Minibinder design against a Lactobacillaceae CRM domain-containing protein

Target, a CRM domain-containing protein from Lactobacillaceae (possibly one domain of it): MIIKGKKNSFLRGKAQTIKPLIQIGHEGLSDNLLDQIELQVNKNELIKISLLQNTMVDANGLIDALTEFDDQIVPVQTIGSKVVIYKKAPKIKNRKISLELEKI

Starting binder: SEEERRRRLPEILDRIDNFFRLRDRYFPYPGESPEEAARRIALSRELVAALRAEGDPEAVIRRYRELIGGSAAFGLTRREAEYLERLLSRLLQ

The two are predicted to dock like this:
Amino acid sequence: MIIKGKKNSFLRGKAQTIKPLIQIGHEGLSDNLLDQIELQVNKNELIKISLLQNTMVDANGLIDALTEFDDQIVPVQTIGSKVVIYKKAPKIKNRKISLELEKI
Amino acid sequence: SEEERRRRLPEILDRIDNFFRLRDRYFPYPGESPEEAARRIALSRELVAALRAEGDPEAVIRRYRELIGGSAAFGLTRREAEYLERLLSRLLQ
Repeated sequence: MIIKGKKNSFLRGKAQTIKPLIQIGHEGLSDNLLDQIELQVNKNELIKISLLQNTMVDANGLIDALTEFDDQIVPVQTIGSKVVIYKKAPKIKNRKISLELEKI
Repeated sequence: SEEERRRRLPEILDRIDNFFRLRDRYFPYPGESPEEAARRIALSRELVAALRAEGDPEAVIRRYRELIGGSAAFGLTRREAEYLERLLSRLLQ
């Protein structure tokens, strides 16, 4: 899934003010880390992930793994060691950014 | 249709192959020796080769389940096993 144009620009704008919720270090993409990513993206819809210097995971590898495991995850941007992803929340109560995207 | 499912087979096999490549590169197993890692990687290569040799979606699914047995027998975690089963189920759609 790919989000283009004004919708992607909107997501990138939102991403500027969010803090990384998840940090990936030397442990790599463990099942526990993937579970945390799933929980946070399902709740917040837009999250930022930080790749620490001691990780062997690069941004492209992270995006490949996340989108392979969940095809509803959309990569939004990569800036330095930070990756931003979006997913429409499965629970309606958590749909805030996705509702804004539908208006665009 | 069976013809449409056969057309999807190479794509699904490529995704299964990519899953194991991602696992080998990005999912370190704590405490695993170099010999244990080499054996795990070899098993994943053998599995992918066996599936590619089938050429029929139903045969691929049967062969996968024969070889894997259960997640513990092949070193797959529950999440990994669930993911691979989802890929294989697309061969029936």

All structures and binding effects described here came from computation rather than measurement.

Round 1. Leucine in place of the binder's Phe19 and valine in place of its Pro28 gave a large predicted gain. The starting binder could not be placed reliably on the target, but this variant could. Leu19, in helix 1, lay against target Phe69, while Val28, in the following loop, touched target Glu27 and made a backbone-to-backbone hydrogen bond with target Leu29. Valine has the backbone NH that proline lacks, which may have allowed that pairing, though neither swap was tested alone. Both were carried forward.

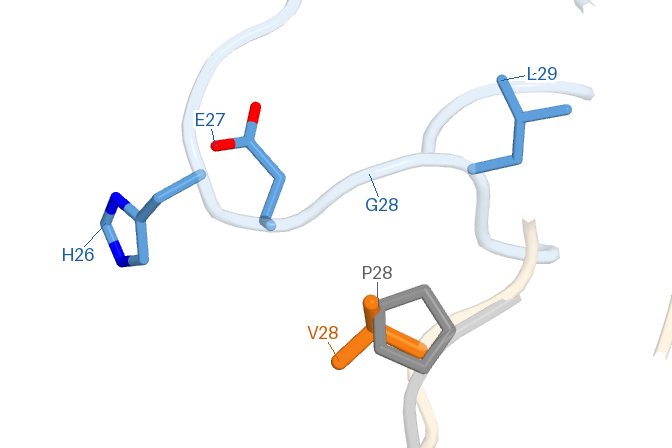
Valine (orange) in place of Pro28 (gray), with target His26, Glu27, Gly28 and Leu29 in blue. Here and below, any dashes link polar atoms that lie close in one sampled model; the text follows the consensus of the predictions, so the two can differ.

Round 2. Valine in place of both Ile12 and Tyr83 left predicted binding about level with the best design so far. Position 12 had no lasting contact either way. In helix 4, Val83 still touched target Phe69 but gave up the tyrosine's hydrogen bonds to target Glu68. New contacts, including a salt bridge from binder Arg86 to target Asp71, may have compensated. Neither swap was kept.

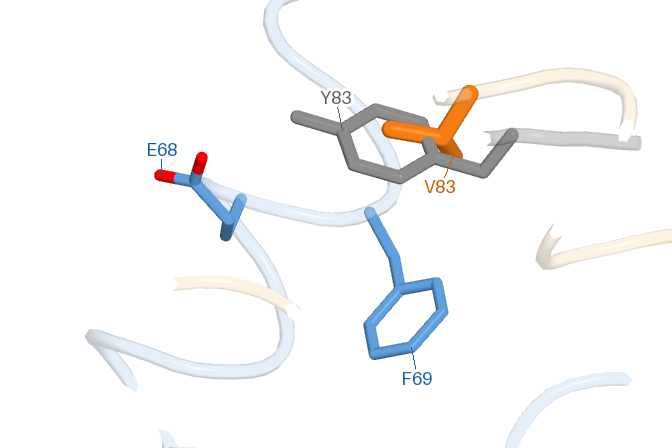
Valine in place of Tyr83, with target Glu68 and Phe69.

Round 3. Arginine in place of Asn18, with proline in place of Arg78, brought a predicted loss, and both were dropped. Arg18 traded a hydrogen bond to target Glu68 for salt bridges to target Asp64 and Glu68. Position 78 had no lasting contact before or after, but neighbouring Arg79 lost its hydrogen bond to the backbone of target Asp31. Proline may have disturbed this end of helix 4 enough to outweigh the new charge pairs.

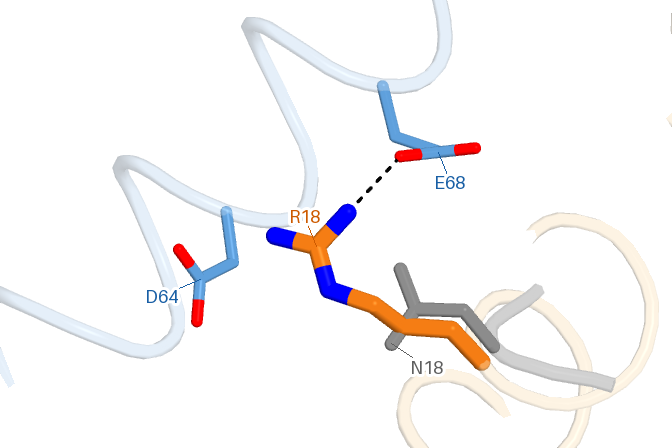
Arginine in place of Asn18, with target Asp64 and Glu68.

Round 4. With tryptophan in place of Phe27 and alanine in place of Arg86, the design showed a predicted loss and was set aside. The larger ring kept target Leu29, Ser30 and Leu34, reached Ala65 and Phe69, and hydrogen-bonded to Asp31. Binder Arg79, however, lost its salt bridge and hydrogen bond to that aspartate, possibly a poor exchange. Arg86 had only grazed target Phe69, though its charge may have suited this acidic surface.

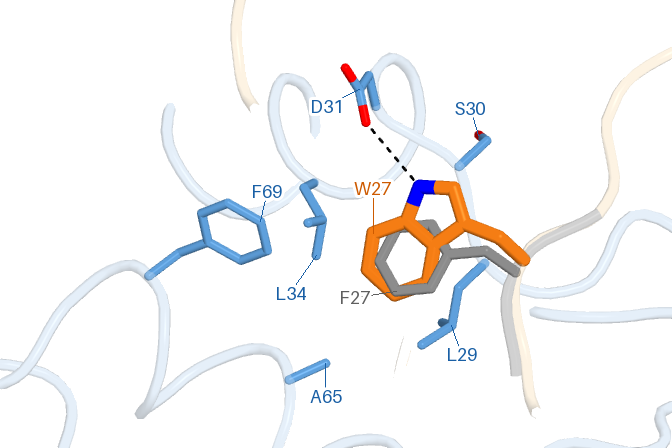
Tryptophan in place of Phe27, with target Leu29, Ser30, Asp31, Leu34, Ala65 and Phe69.

Round 5. Valine in place of Tyr26 and proline in place of Phe27 produced a large predicted loss. Tyr26 had paired backbones with target Leu29, rested on target Leu29, Val57 and Gly61, and hydrogen-bonded to target Asp58. Phe27 had covered target Leu29, Ser30 and Leu34. Neither replacement held on to the target, and the binder shifted, suggesting that the two rings together had anchored it on this largely nonpolar patch. Both swaps were discarded.

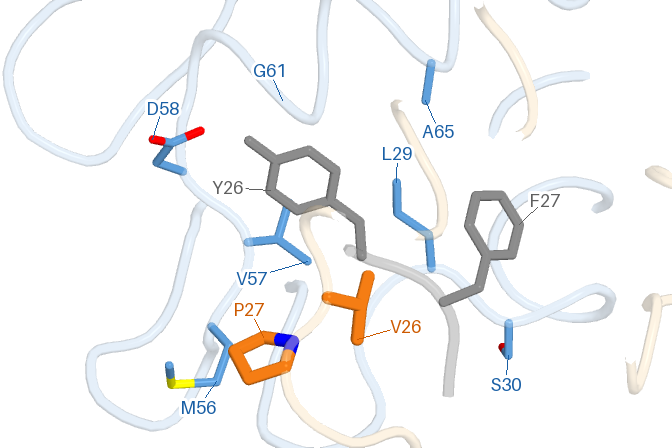
Valine in place of Tyr26 and proline in place of Phe27, with target residues including Leu29, Ser30, Val57 and Asp58.

Round 6. Alanine in place of Arg25 and proline in place of Val28 led to a large predicted loss and were not kept. The binder no longer had a reliable placement. Arg25 had only brushed target Asp58, whereas Val28 had bonded to the backbone of target Leu29. Proline, also present in the unplaced starting binder, was therefore the likelier cause.

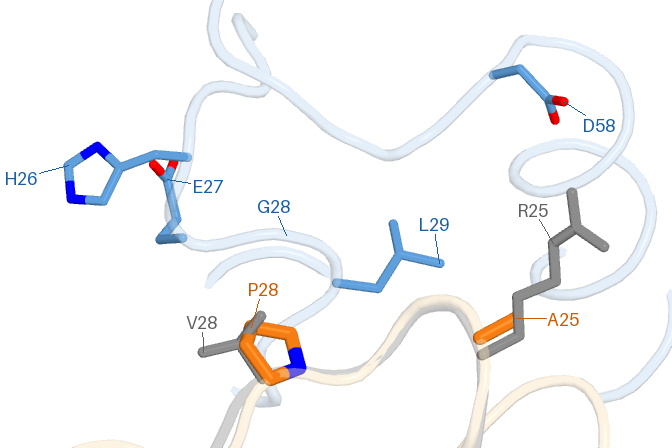
Proline in place of Val28 and alanine in place of Arg25, with target His26 to Leu29 and Asp58.

Round 7. Lysine went in place of Arg25 and valine in place of Arg79, for a large predicted loss. Arg79 had formed salt bridges with target Asp31, Asp35 and Glu38 while lying against Leu34 and Phe69. A short, uncharged side chain probably could not fill that double role. The binder docked differently, with Val79 on target Ser30 and Lys25 paired with target Glu68. The round 1 variant remained the best design so far.

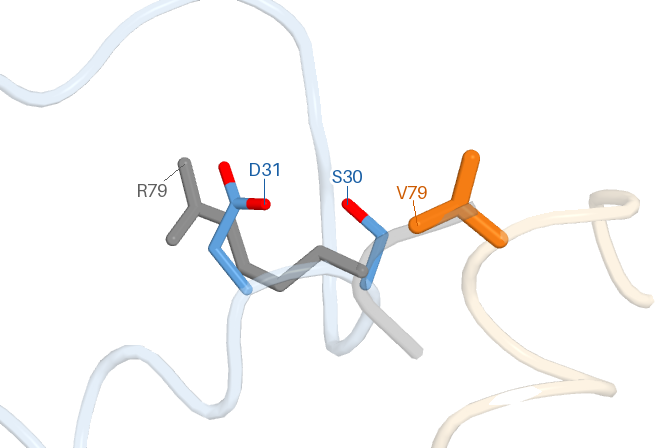
Valine in place of Arg79, with the old binder laid onto the new pose beside target Ser30 and Asp31.

Round 8. Tyrosine in place of Phe27 and methionine in place of Glu80 yielded a predicted gain, and both were carried forward. Tyr27 kept the ring's contacts and added a hydrogen bond to target Asp31. Binder Thr77 and Arg78 also bonded to that aspartate, and Arg78 paired with target Asp35, although some hydrogen bonds disappeared, including the one from binder Val28. Met80 hardly reached target Phe69, which Glu80 had touched, but removing a negative charge near an acidic surface may have helped. The two swaps' effects could not be separated.

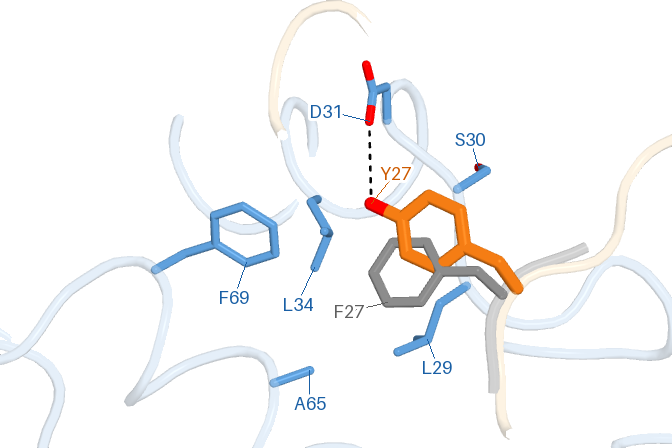
Tyrosine in place of Phe27, with target Leu29, Ser30, Asp31, Leu34, Ala65 and Phe69.

Round 9. Serine in place of Thr77 and arginine in place of Tyr83 made little predicted difference and were not adopted. Ser77 kept the hydrogen bond to target Asp31 but, lacking threonine's methyl group, lost the packing. Arg83 still met target Phe69 and the backbone of Glu68, and added a salt bridge to target Asp71. Each replacement seemed to do much of its predecessor's work.

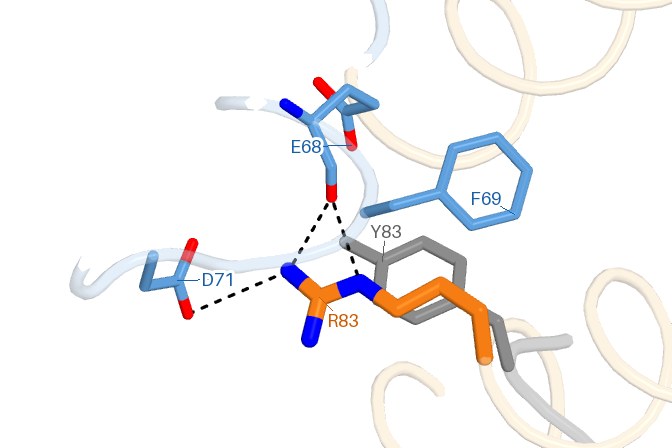
Arginine in place of Tyr83, with target Glu68, Phe69 and Asp71.

Round 10. With phenylalanine in place of Tyr26 and arginine in place of Tyr83, predicted binding was essentially unchanged. Phe26 lost the hydrogen bond to target Asp58, but preserved the backbone pairing and ring contacts and also reached target Met56. Arg83 behaved as in round 9. The hydroxyl at position 26 thus appeared dispensable. Neither swap was retained.

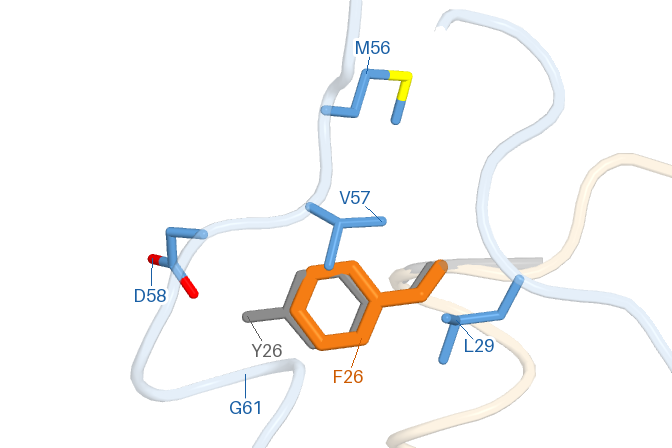
Phenylalanine in place of Tyr26, with target Leu29, Met56, Val57, Asp58 and Gly61.

Round 11. Arginine in place of both Asn18 and Tyr26 caused a large predicted loss, and the variant was dropped. Arg18 formed a salt bridge with target Glu68, as did Arg26 with target Asp58 and Asp64. Yet position 26 lost its backbone bond to target Leu29 and its contact with Val57, and binder Arg15 lost its own bridge to target Glu68. Extra charge pairs apparently could not replace a well-seated ring, though Arg18, also part of the loss in round 3, may have contributed.

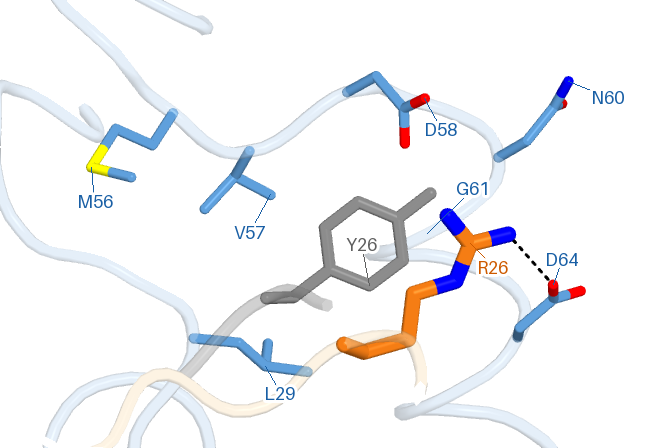
Arginine in place of Tyr26, with target residues including Leu29, Val57, Asp58 and Asp64.

Round 12. Phenylalanine in place of Arg15 and asparagine in place of Val28 resulted in a large predicted loss, with no dependable placement on the target. Arg15 had made a salt bridge with target Glu68, which phenylalanine cannot form, and Val28 had leaned on target Glu27. Without a trustworthy structure, the loss could not be traced to either swap. Both were discarded.

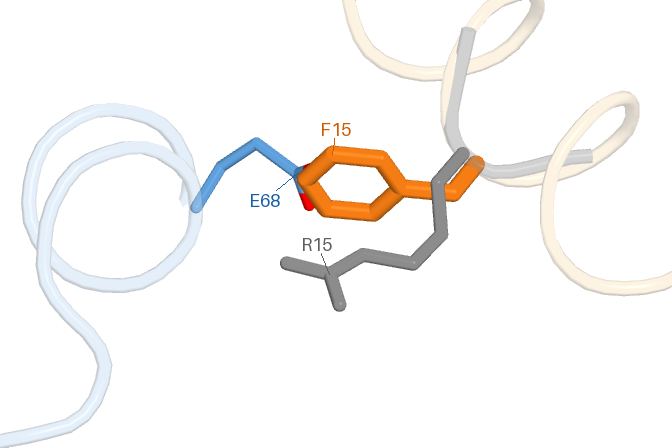
Phenylalanine in place of Arg15, with the variant laid onto the earlier design's pose beside target Glu68.

Round 13. The swaps were phenylalanine in place of Leu22 and serine in place of Thr77, and the outcome was a large predicted loss. Leu22 had lain against target Asp64 and Glu68. Phe22 met target Leu29 and Ala65 instead, and binder Arg79 lost contact with target Phe69. Ser77 still bonded to target Asp31 and had been tolerated in round 9, so the bulky ring was the more probable cause, perhaps through crowding. Neither swap was kept.

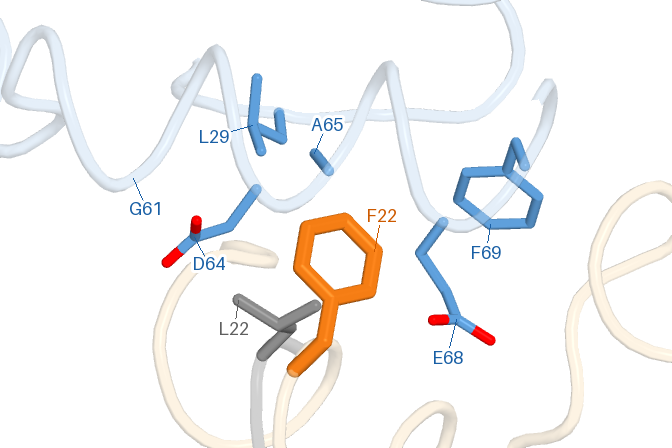
Phenylalanine in place of Leu22, with target residues including Leu29, Asp64, Ala65 and Glu68.

Round 14. Histidine in place of Arg78 and tyrosine in place of Arg79 gave a large predicted loss and were set aside. His78 kept its backbone hydrogen bond to target Asp31, and Tyr79 still lay against target Asp31, Leu34 and Phe69. The arginines' salt bridges to target Asp35 and Glu38, however, gave way to a hydrogen bond to Asp35, and binder Tyr27 lost some contacts. Packing without positive charge seemed insufficient at this acidic patch.

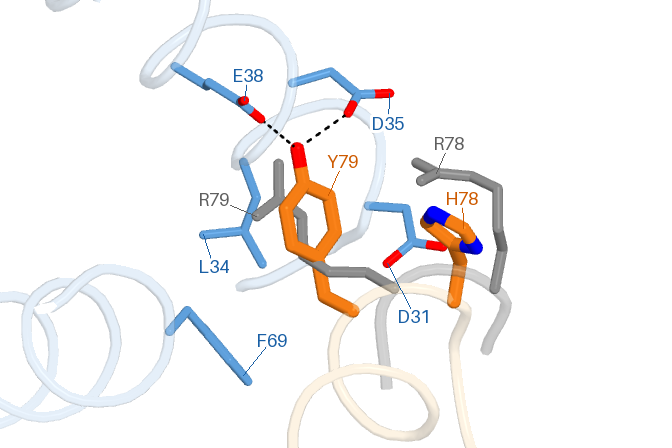
Tyrosine in place of Arg79 and histidine in place of Arg78, with target Asp31, Leu34, Asp35, Glu38 and Phe69.

Round 15. Lysine in place of Tyr26, with phenylalanine in place of Arg79, ended in a large predicted loss, and no reliable binding arrangement emerged. The swaps removed both the ring on target Leu29 and the charge facing target Asp35 and Glu38. Earlier rounds suggested that either removal could be costly. The round 8 variant remained the best design so far.

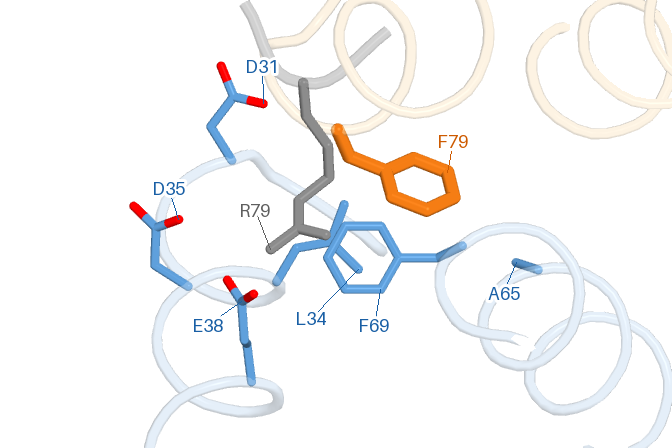
Phenylalanine in place of Arg79, with target residues including Asp31, Leu34, Asp35 and Glu38.

Round 16. Serine in place of Thr77 and isoleucine in place of Leu84 were roughly neutral for predicted binding. Ser77 again held the hydrogen bond to target Asp31, and neither side chain at position 84 made lasting contact with the target. A small hydroxyl-bearing residue appeared sufficient at position 77. Neither swap was carried forward.

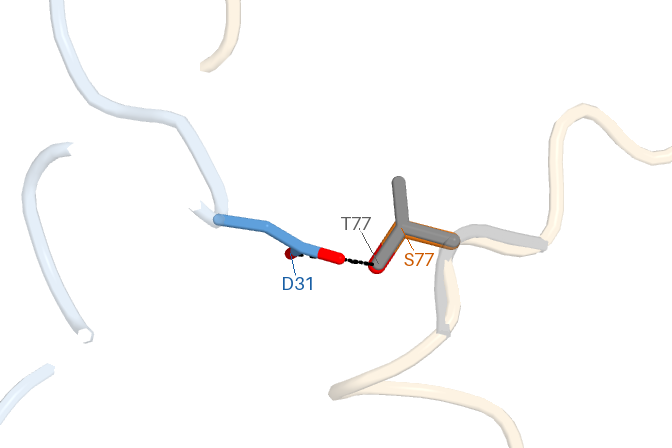
Serine in place of Thr77, with target Asp31.

Round 17. Phenylalanine in place of Tyr27 and valine in place of Tyr83 produced a predicted gain, and both were kept. Phe27 gave up target Asp31 and Leu34 but reached Phe69, which binder Met80 and Val83 also touched. Val83 lacked the tyrosine's hydrogen bonds to target Glu68, while binder Val28 regained its backbone bond to target Leu29. That bond and the nonpolar cluster around target Phe69 may explain the gain. Phe27 and Val83 had brought no benefit in round 2, alongside Glu80 and Val12, so their value may have depended on Met80.

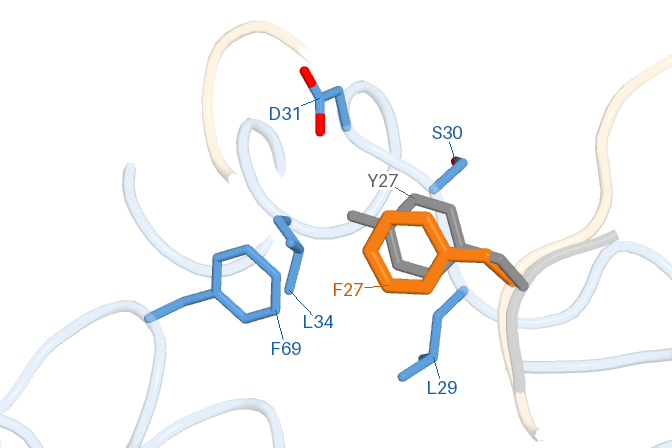
Phenylalanine in place of Tyr27, with target Leu29, Ser30, Asp31, Leu34 and Phe69.

The round 17 variant was the best overall, with a confidently modelled interface and a large predicted gain over the start. It carried Leu19, Val28, Met80 and Val83, with position 27 back to its original phenylalanine.

Final binder: SEEERRRRLPEILDRIDNLFRLRDRYFVYPGESPEEAARRIALSRELVAALRAEGDPEAVIRRYRELIGGSAAFGLTRRMAEVLERLLSRLLQ

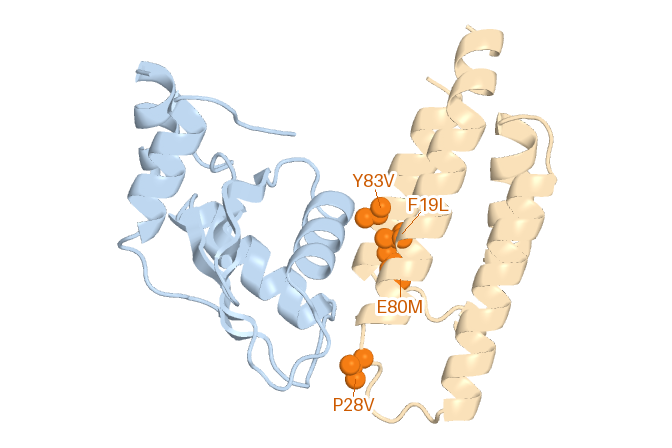
The whole final complex, with the target pale blue, the binder pale orange and side chains that differ from the start as orange spheres.

Against this target, the predictions favored a binder that covered the nonpolar surface around target Leu29 and Phe69 and met the surrounding acids with well-placed arginines. At target Leu29, they favored tyrosine or phenylalanine at binder position 26 and valine at 28, both bonded to the target's backbone, with phenylalanine or tyrosine between them. Around target Phe69, the preferred set was binder Leu19, Phe27, Met80 and Val83, with Leu22 nearby, although position 83 also tolerated tyrosine and arginine. At target Asp31 and Asp35, they favored threonine or serine at binder position 77 and arginines at 78 and 79, while binder Arg15 paired with target Glu68.

Because swaps came in pairs, the cautions were inferences. The predictions disfavored proline at binder positions 27, 28 and 78, bulkier rings at 22 and 27, and removal of the ring at 26, the valine at 28 or the charge at 15 and 79. They also gave no reward for the extra salt bridges made by arginine at 18 or 26, which came with the loss of hydrogen bonds to the target's backbone.